# Fitting a minibinder to the surface of FabZ

The surface this binder covers combines a largely hydrophobic helix, neighbouring strands and several loops. It belongs to FabZ, the 3-hydroxyacyl-[acyl-carrier-protein] dehydratase of bacterial fatty acid synthesis.

The target sequence: MTESQDTPRTFPDLDVNGIKAILPHRYPMLMIDKIVDITLDGATGVKSVTANEPFFEGHFPQMPVMPGVLIIEAMAQTAAAYTAYVEEIDTEGKVVLFMGIEKAKFRHPVFPGEQLRIETKIASKRPPVWRYEAKAYVNGKLATEASFGAMLTEPK

The starting design, a helical minibinder of 68 residues: EETIEEALNSDDAELRPLASFARIVRSLLALAEEAGDDEDYYYGGSSPDYLRRLYQQLLREIRRRRRR

Predicted starting complex, target first:
Amino acid sequence: MTESQDTPRTFPDLDVNGIKAILPHRYPMLMIDKIVDITLDGATGVKSVTANEPFFEGHFPQMPVMPGVLIIEAMAQTAAAYTAYVEEIDTEGKVVLFMGIEKAKFRHPVFPGEQLRIETKIASKRPPVWRYEAKAYVNGKLATEASFGAMLTEPK
Amino acid sequence: EETIEEALNSDDAELRPLASFARIVRSLLALAEEAGDDEDYYYGGSSPDYLRRLYQQLLREIRRRRRR
Repeated sequence: MTESQDTPRTFPDLDVNGIKAILPHRYPMLMIDKIVDITLDGATGVKSVTANEPFFEGHFPQMPVMPGVLIIEAMAQTAAAYTAYVEEIDTEGKVVLFMGIEKAKFRHPVFPGEQLRIETKIASKRPPVWRYEAKAYVNGKLATEASFGAMLTEPK
Repeated sequence: EETIEEALNSDDAELRPLASFARIVRSLLALAEEAGDDEDYYYGGSSPDYLRRLYQQLLREIRRRRRR
């Protein structure tokens, strides 16, 4: 019986320890709690946004809102981790160089108590450069979308 | 600029993520300055002034950690 062996390729979920095995990011820079729905072309990062996050201090005193730039950072971490995972890239001794943002749209604020679901997809792959499209959702509503590039390179 | 490049090449695993984030901040700042008074700026919580302050904070933190 070979029915299950013909299904689209998927990869096991990454919990925080799986992400730490791939990314150098640690507290407080590591933002992604887990990565799910992993395929060769994309994955979904999950981040719980909590009231005690340090980035809420001063942003804003009357109304805590997650800074959009940190949503972009979370997208970048999701993209880098799943790409290295599915491409079987040995990340030791390498750095991810952020190449720039082509598009960023912040449609709805993100508040404490909410969960970001960050859908990322590879838009193009020309190693050592990858380009991504990412959409971050809260409760099924699109909160942020962005397009960006990253390069995997070795430090000199 | 040179501070970020040196941090990306550091053996200190904590410096490289900070440097990477500094590049993200600078990229978004450039995009926000091109957009002008786009209404997305207040829902993203990332005004040009906020991004400039954050960028300078990151540079200071990177410099502090780069002891030789």

All structures and binding outcomes here are computed, not measured. At each step, a script makes replacements in the best design so far, called the reference. Target residues are marked as FabZ's, and all others are the binder's.

## Helices 1 and 2

Step 1. P17 rests against FabZ's P24 and H25, F21 sits among FabZ's M29, V69, L70 and E73, and D40 grazes FabZ's K105 and F106. True or false: would P17K+F21Y+D40N favor binding?

Prediction: False; it strongly disfavors binding. The model cannot place this variant reliably, so no new contacts can explain the loss. The starting design remains the reference.

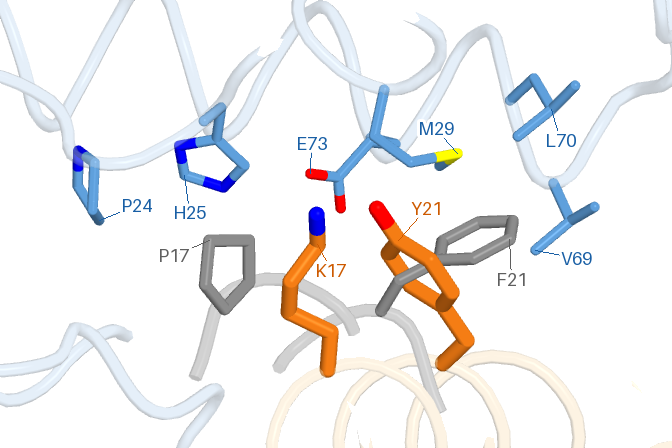
F21Y and P17K near FabZ's P24, H25, M29 and V69, with old side chains gray, new ones orange and target residues blue. In every panel, a dashed line is a polar contact in that particular model; the text counts only contacts that most of the models share.

Step 2. In helix 1, N9 touches FabZ's P155 and hydrogen-bonds to the backbone of FabZ's K156. Does N9F make this a weaker binder?

Prediction: Not weaker; stronger, in fact. F9 gives up the hydrogen bond and lies against FabZ's V95 and P155, a nonpolar patch that probably suits a ring better than an amide. N9F enters the reference.

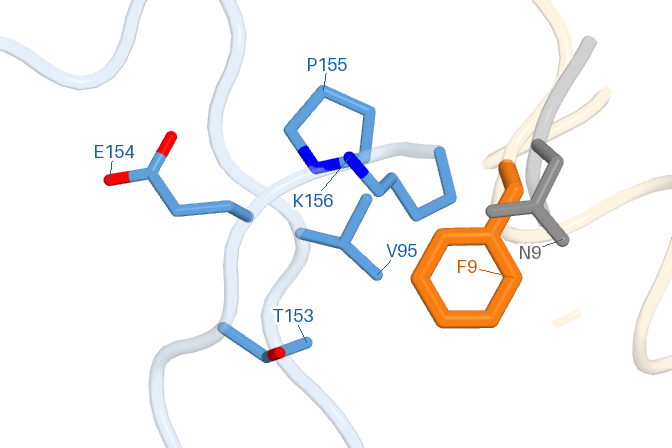
N9F beside FabZ's V95, P155 and K156.

## Helices 2 and 3 and the following loop

Step 3. A30 has no stable partner, L31 touches FabZ's I101 and K103, and loop residue S46 hydrogen-bonds to the backbone of FabZ's G68 and V69. How does A30P+L31M+S46L affect binding strength?

Prediction: It decreases, and the reference stands. P30 finds no partner, M31 retains FabZ's I101, and L46 trades its hydrogen bonds for contact with FabZ's F106. Either that trade or a proline straining helix 2 could be responsible.

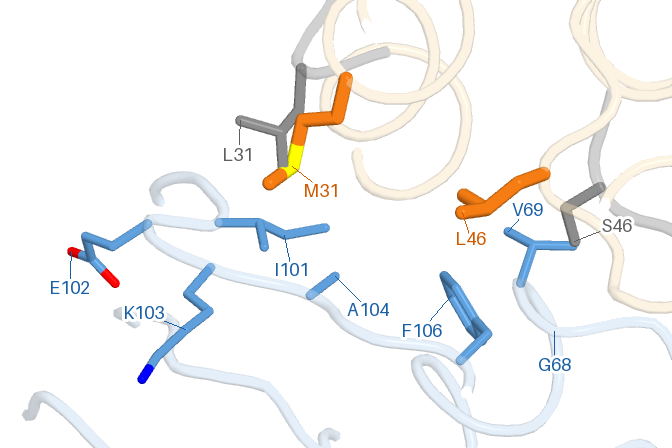
L31M and S46L with FabZ's G68, V69, I101 and F106.

Step 4. L31 meets FabZ's I101 and K103, while Y43 in helix 3 lies along FabZ's F106 through P109. True or false: would L31M+Y43R favor binding?

Prediction: False; binding is about the same, so neither is kept. M31 adds FabZ's A104 to leucine's contacts, and R43 only skims the tyrosine's old site. The ring appears dispensable, unless the replacements offset each other.

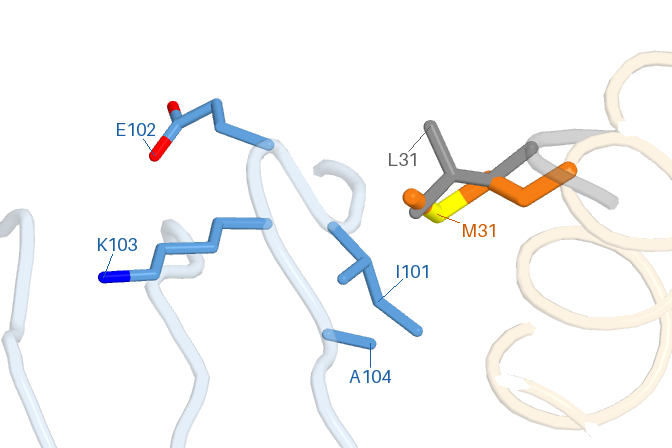
L31M against FabZ's I101, K103 and A104.

Step 5. Midway along helix 2, I24 nestles against FabZ's I72, E73 and F98. Does I24S make this a weaker binder?

Prediction: Yes, a weaker binder, and it is set aside. S24 keeps only FabZ's F98. A small polar side chain probably leaves this mostly hydrophobic site underfilled.

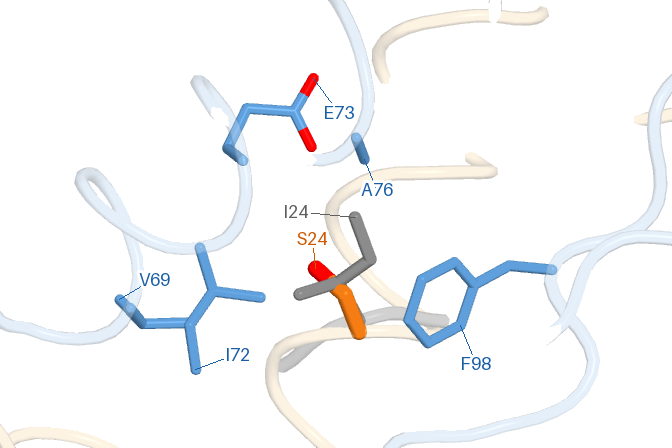
I24S facing FabZ's I72, E73 and F98.

Step 6. I24 occupies that same site, and the backbone of G45 hydrogen-bonds to FabZ's H59. What is the impact of I24L+G45Y?

Prediction: Binding strength is essentially unaffected, and the reference stays. L24 preserves isoleucine's contacts and adds FabZ's I101, while Y45 loses the hydrogen bond and hardly engages the target. Alongside I24S, this suggests that hydrophobic bulk matters more at position 24 than exact shape.

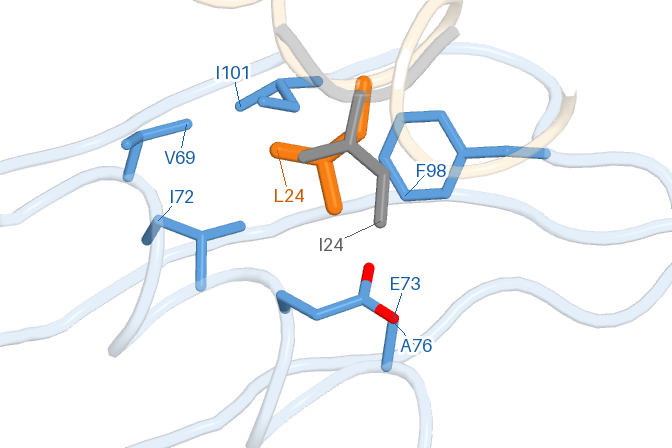
I24L among FabZ's I72, E73, F98 and I101.

Step 7. R23 leans on FabZ's L97 and F98, hydrogen-bonding to the latter's backbone, and Y43 covers FabZ's F106 through P109. True or false: would R23K+Y43M favor binding?

Prediction: False; binding holds level, and the pair is not adopted. K23 keeps both interactions with FabZ's F98, and M43 shifts to FabZ's M63. Lysine, also long and positively charged, seems an adequate stand-in for arginine.

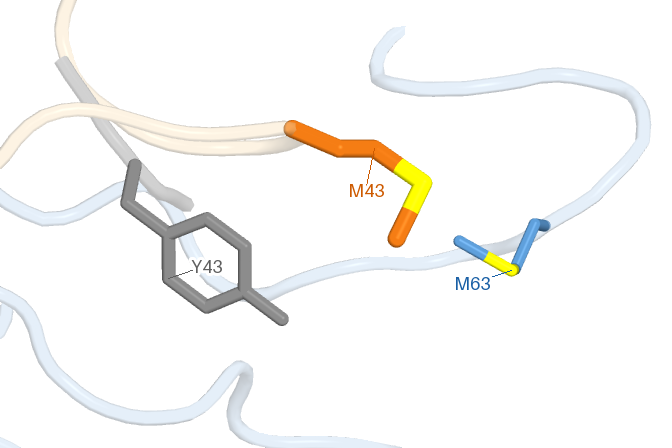
Y43M near FabZ's M63, with the old binder laid onto the new pose.

Step 8. R23 and Y43 have those same contacts, while G44 brushes FabZ's H59 and V65 through G68. Does R23K+Y43R+G44N weaken binding?

Prediction: No, it strengthens it, and all three enter the reference. K23 holds FabZ's F98, and R43 has no lasting contact. N44 hydrogen-bonds to the backbone of FabZ's F106 and R107, and Y41 gains a bond to the backbone of FabZ's A104. The new amide is a plausible cause, since the other replacements appeared in neutral combinations, but no variant isolates it.

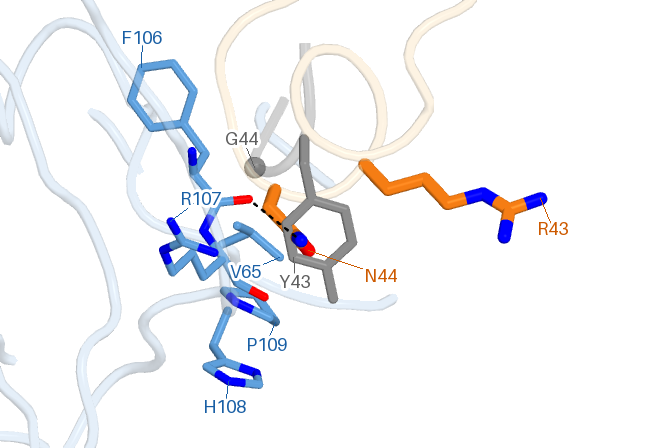
G44N and Y43R by FabZ's F106, R107, H108 and P109.

## Along the target's strands and nearby loops

Step 9. F9 now touches FabZ's V95, L97, T153, P155 and K156, and S46 still bonds to the backbone of FabZ's G68 and V69. What does F9W+S46L do to binding strength?

Prediction: It falls sharply, and both are dropped. W9 stays on roughly the same patch but loses FabZ's V95, while L46 again swaps hydrogen bonds for FabZ's F106. S46L has now featured in two losses, which suggests serine matters, though the larger tryptophan may contribute.

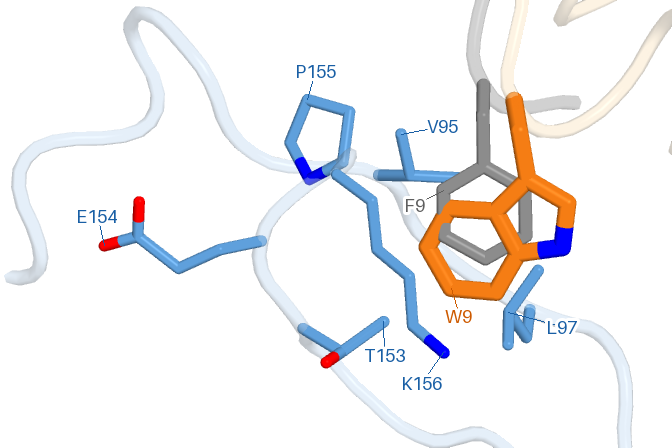
F9W beside FabZ's V95, L97, T153 and P155.

Step 10. S27 in helix 2 touches FabZ's I101 and hydrogen-bonds to its backbone. True or false: would S27F favor binding?

Prediction: False; binding is little changed, so serine stays. F27 spreads over FabZ's F98 through I101, but both its position and K23 lose their hydrogen bonds. Broader packing may roughly repay those losses.

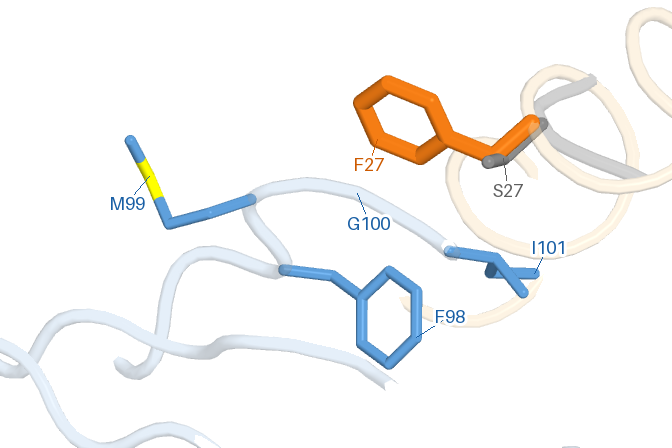
S27F along FabZ's F98, M99, G100 and I101.

Step 11. Early in helix 2, P17 sits on FabZ's P24 and H25, and S20 scarcely reaches FabZ's F98. Does P17V+S20N make this a weaker binder?

Prediction: Stronger, in fact, and both are carried forward. V17 adds FabZ's M29, which L18 relinquishes, and N20 hydrogen-bonds to the backbone of FabZ's V96 and F98. Asparagine reaches farther than serine, and valine may sit more comfortably in the helix than proline. Either could explain the gain.

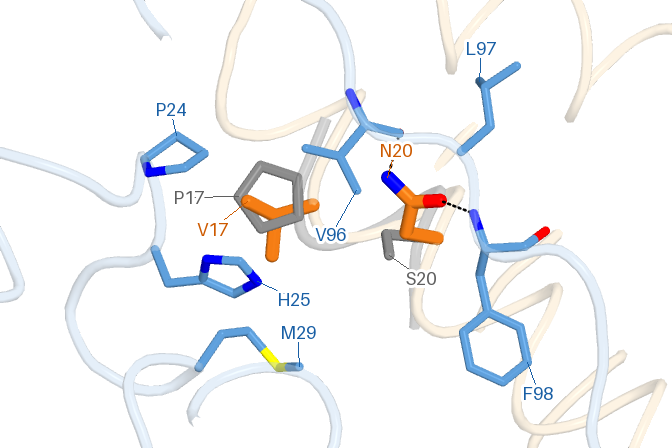
P17V and S20N with FabZ's P24, H25, M29, V96 and F98.

Step 12. L8 in helix 1 rests on FabZ's L97. How does L8A affect binding strength?

Prediction: It is about the same, and L8 remains. A8 only grazes FabZ's V95 and L97. Leucine's contact may matter little because F9 also covers that patch.

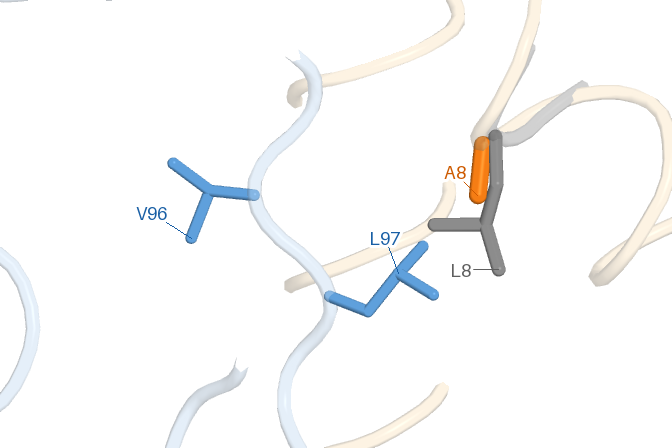
L8A next to FabZ's V96 and L97.

Step 13. A13, near the start of helix 2, lightly contacts FabZ's P24. True or false: would A13P favor binding?

Prediction: False; binding is effectively unchanged, as is the reference. P13 makes the same glancing contact. Helices often tolerate proline in their first turn, which may apply here.

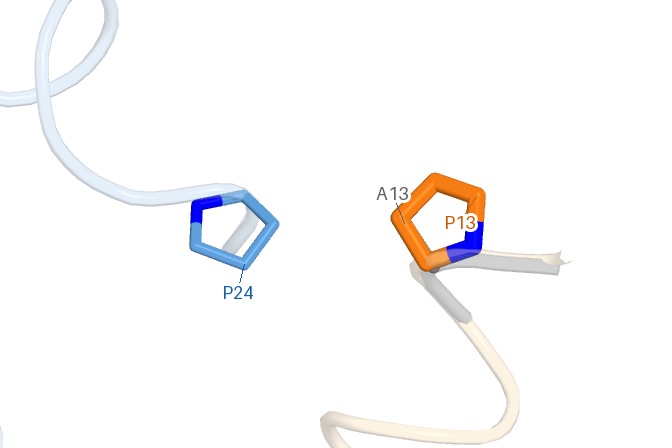
A13P near FabZ's P24.

Step 14. F9 covers FabZ's V95, L97 and K156. S27 bonds to the backbone of FabZ's I101, and N44 to that of FabZ's F106 and R107. Does F9G+S27E+N44H weaken binding?

Prediction: Yes, and the set is discarded. G9 loses almost all contact, while E27 and H44 touch the target without those hydrogen bonds. Each removes a plausibly useful interaction, so the blame cannot be assigned.

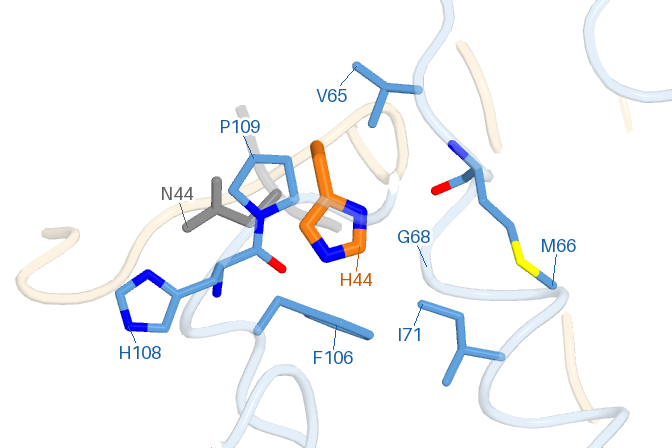
N44H beside FabZ's F106, H108 and P109.

Step 15. D11 lies in a loop with no persistent target contact. What is the impact of D11R?

Prediction: Binding strength is largely unaffected, and D11 stays. R11 also finds no partner, probably explaining why reversing the charge matters so little.

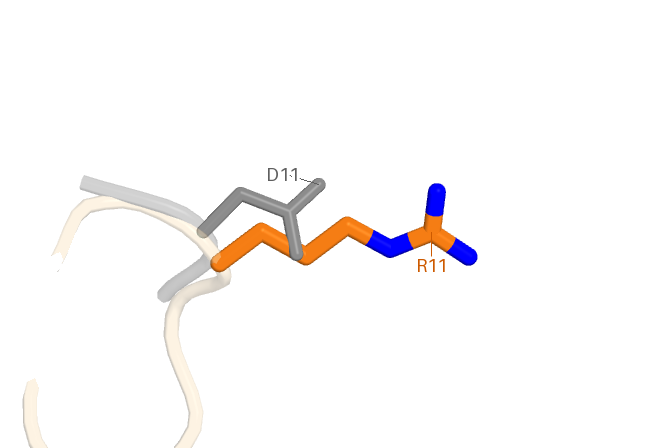
D11R, with no target residue close enough to be drawn.

Step 16. S27 still hydrogen-bonds to the backbone of FabZ's I101. True or false: would S27I favor binding?

Prediction: False; it disfavors binding and is rejected. I27 touches FabZ's F98 and I101 without the bond, while L28 loses FabZ's I72 and L31 loses FabZ's K103. Unlike phenylalanine, branched isoleucine apparently covers too little of the strand to compensate.

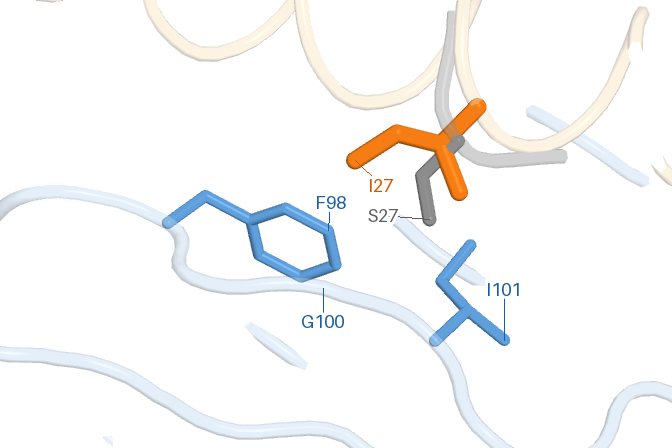
S27I against FabZ's F98, G100 and I101.

## Across helices 2, 3 and 4

Step 17. V17 meets FabZ's P24, H25 and M29, and Y50 in helix 4 lies against FabZ's H59 and P67. Does V17L+Y50T make this a weaker binder?

Prediction: Yes, much weaker, so the reference holds. L17 loses FabZ's M29, T50 has no stable contact, and Y41 and N44 each lose a hydrogen bond. Threonine is probably too short to replace the ring, although V17L may share responsibility.

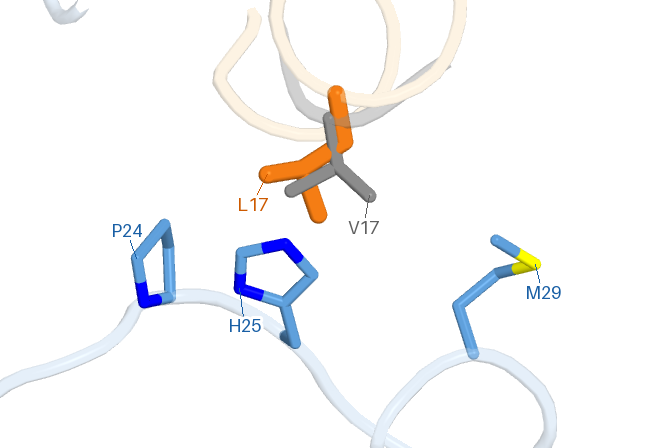
V17L with FabZ's P24, H25 and M29.

Step 18. D11 and R26 lack steady partners, while D40 in helix 3 touches FabZ's F106. What does D11R+R26A+D40L do to binding strength?

Prediction: It stays about level, and none is kept. R11 and A26 remain unengaged, and L40 merely brushes FabZ's K105 through R107. These positions seem peripheral.

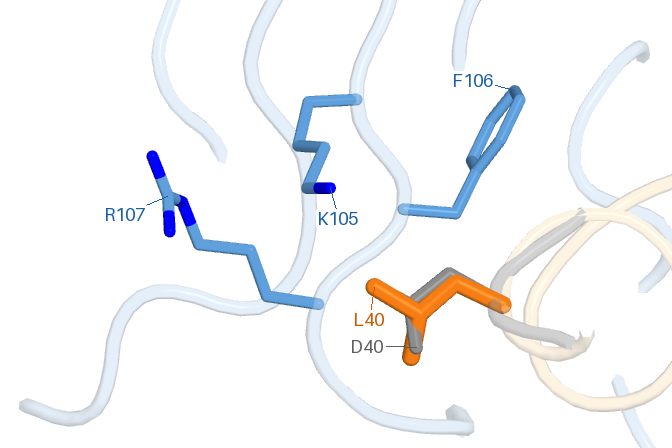
D40L near FabZ's K105, F106 and R107.

Step 19. F21 sits among FabZ's M29, V69, L70 and E73. True or false: would F21I favor binding?

Prediction: False; it strongly disfavors binding, and F21 stays. I21 no longer reaches FabZ's V69 or L70, V17 loses FabZ's P24, and S27 loses its hydrogen bond. Hydrophobicity alone appears insufficient here: the site seems to need phenylalanine's reach and shape.

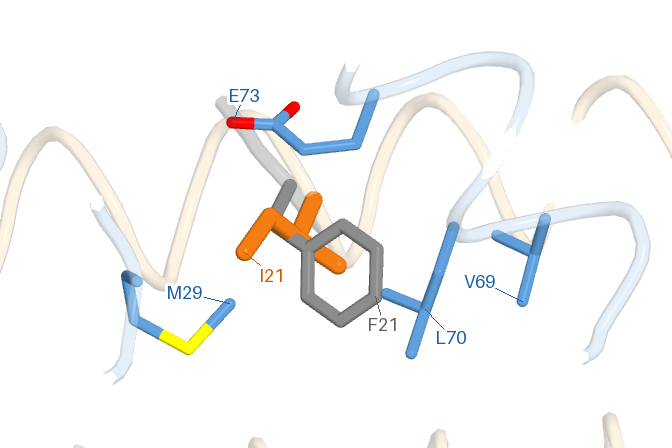
F21I facing FabZ's M29, V69, L70 and E73.

## The whole interface

The best design carries N9F+P17V+S20N+R23K+Y43R+G44N. It is predicted to bind far better than the start, with a confidently modelled interface.

Its sequence: EETIEEALFSDDAELRVLANFAKIVRSLLALAEEAGDDEDYYRNGSSPDYLRRLYQQLLREIRRRRRR

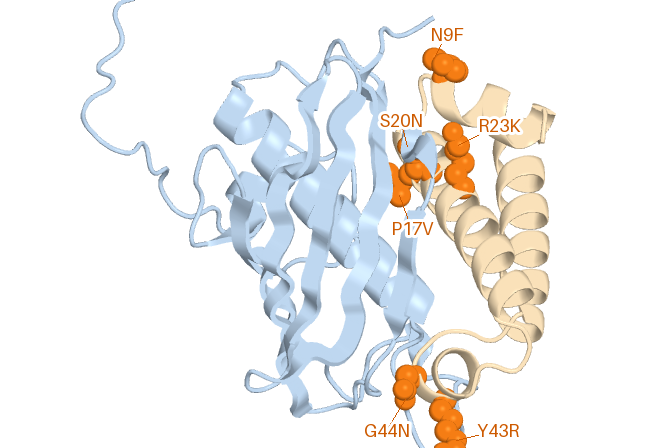
The final complex, with FabZ pale blue, the binder pale orange and side chains that differ from the start as orange spheres.

The predictions favor a hydrophobic face on helix 2, with phenylalanine at position 21 and isoleucine, or probably leucine, at 24 against FabZ's helix. They also favor phenylalanine at 9, on the patch around FabZ's V95. Valine at 17 and tyrosine at 50 look useful, though that evidence comes from combined replacements.

Around this core, the favored designs offer short polar side chains to the target's backbone: asparagine at 20 and 44, and serine at 27 and 46. Of these, only position 27 is varied alone, and phenylalanine does about as well there. Positions 8, 11, 13, 23, 26, 40 and 43 appear more forgiving.

The predictions argue against isoleucine at 21 or 27 and serine at 24. Less directly, they warn against leucine at 46, proline midway through helix 2, and removing the rings at 9 or 50. Even tyrosine at 21 deserves caution, since it appears only in a variant with much poorer predicted binding.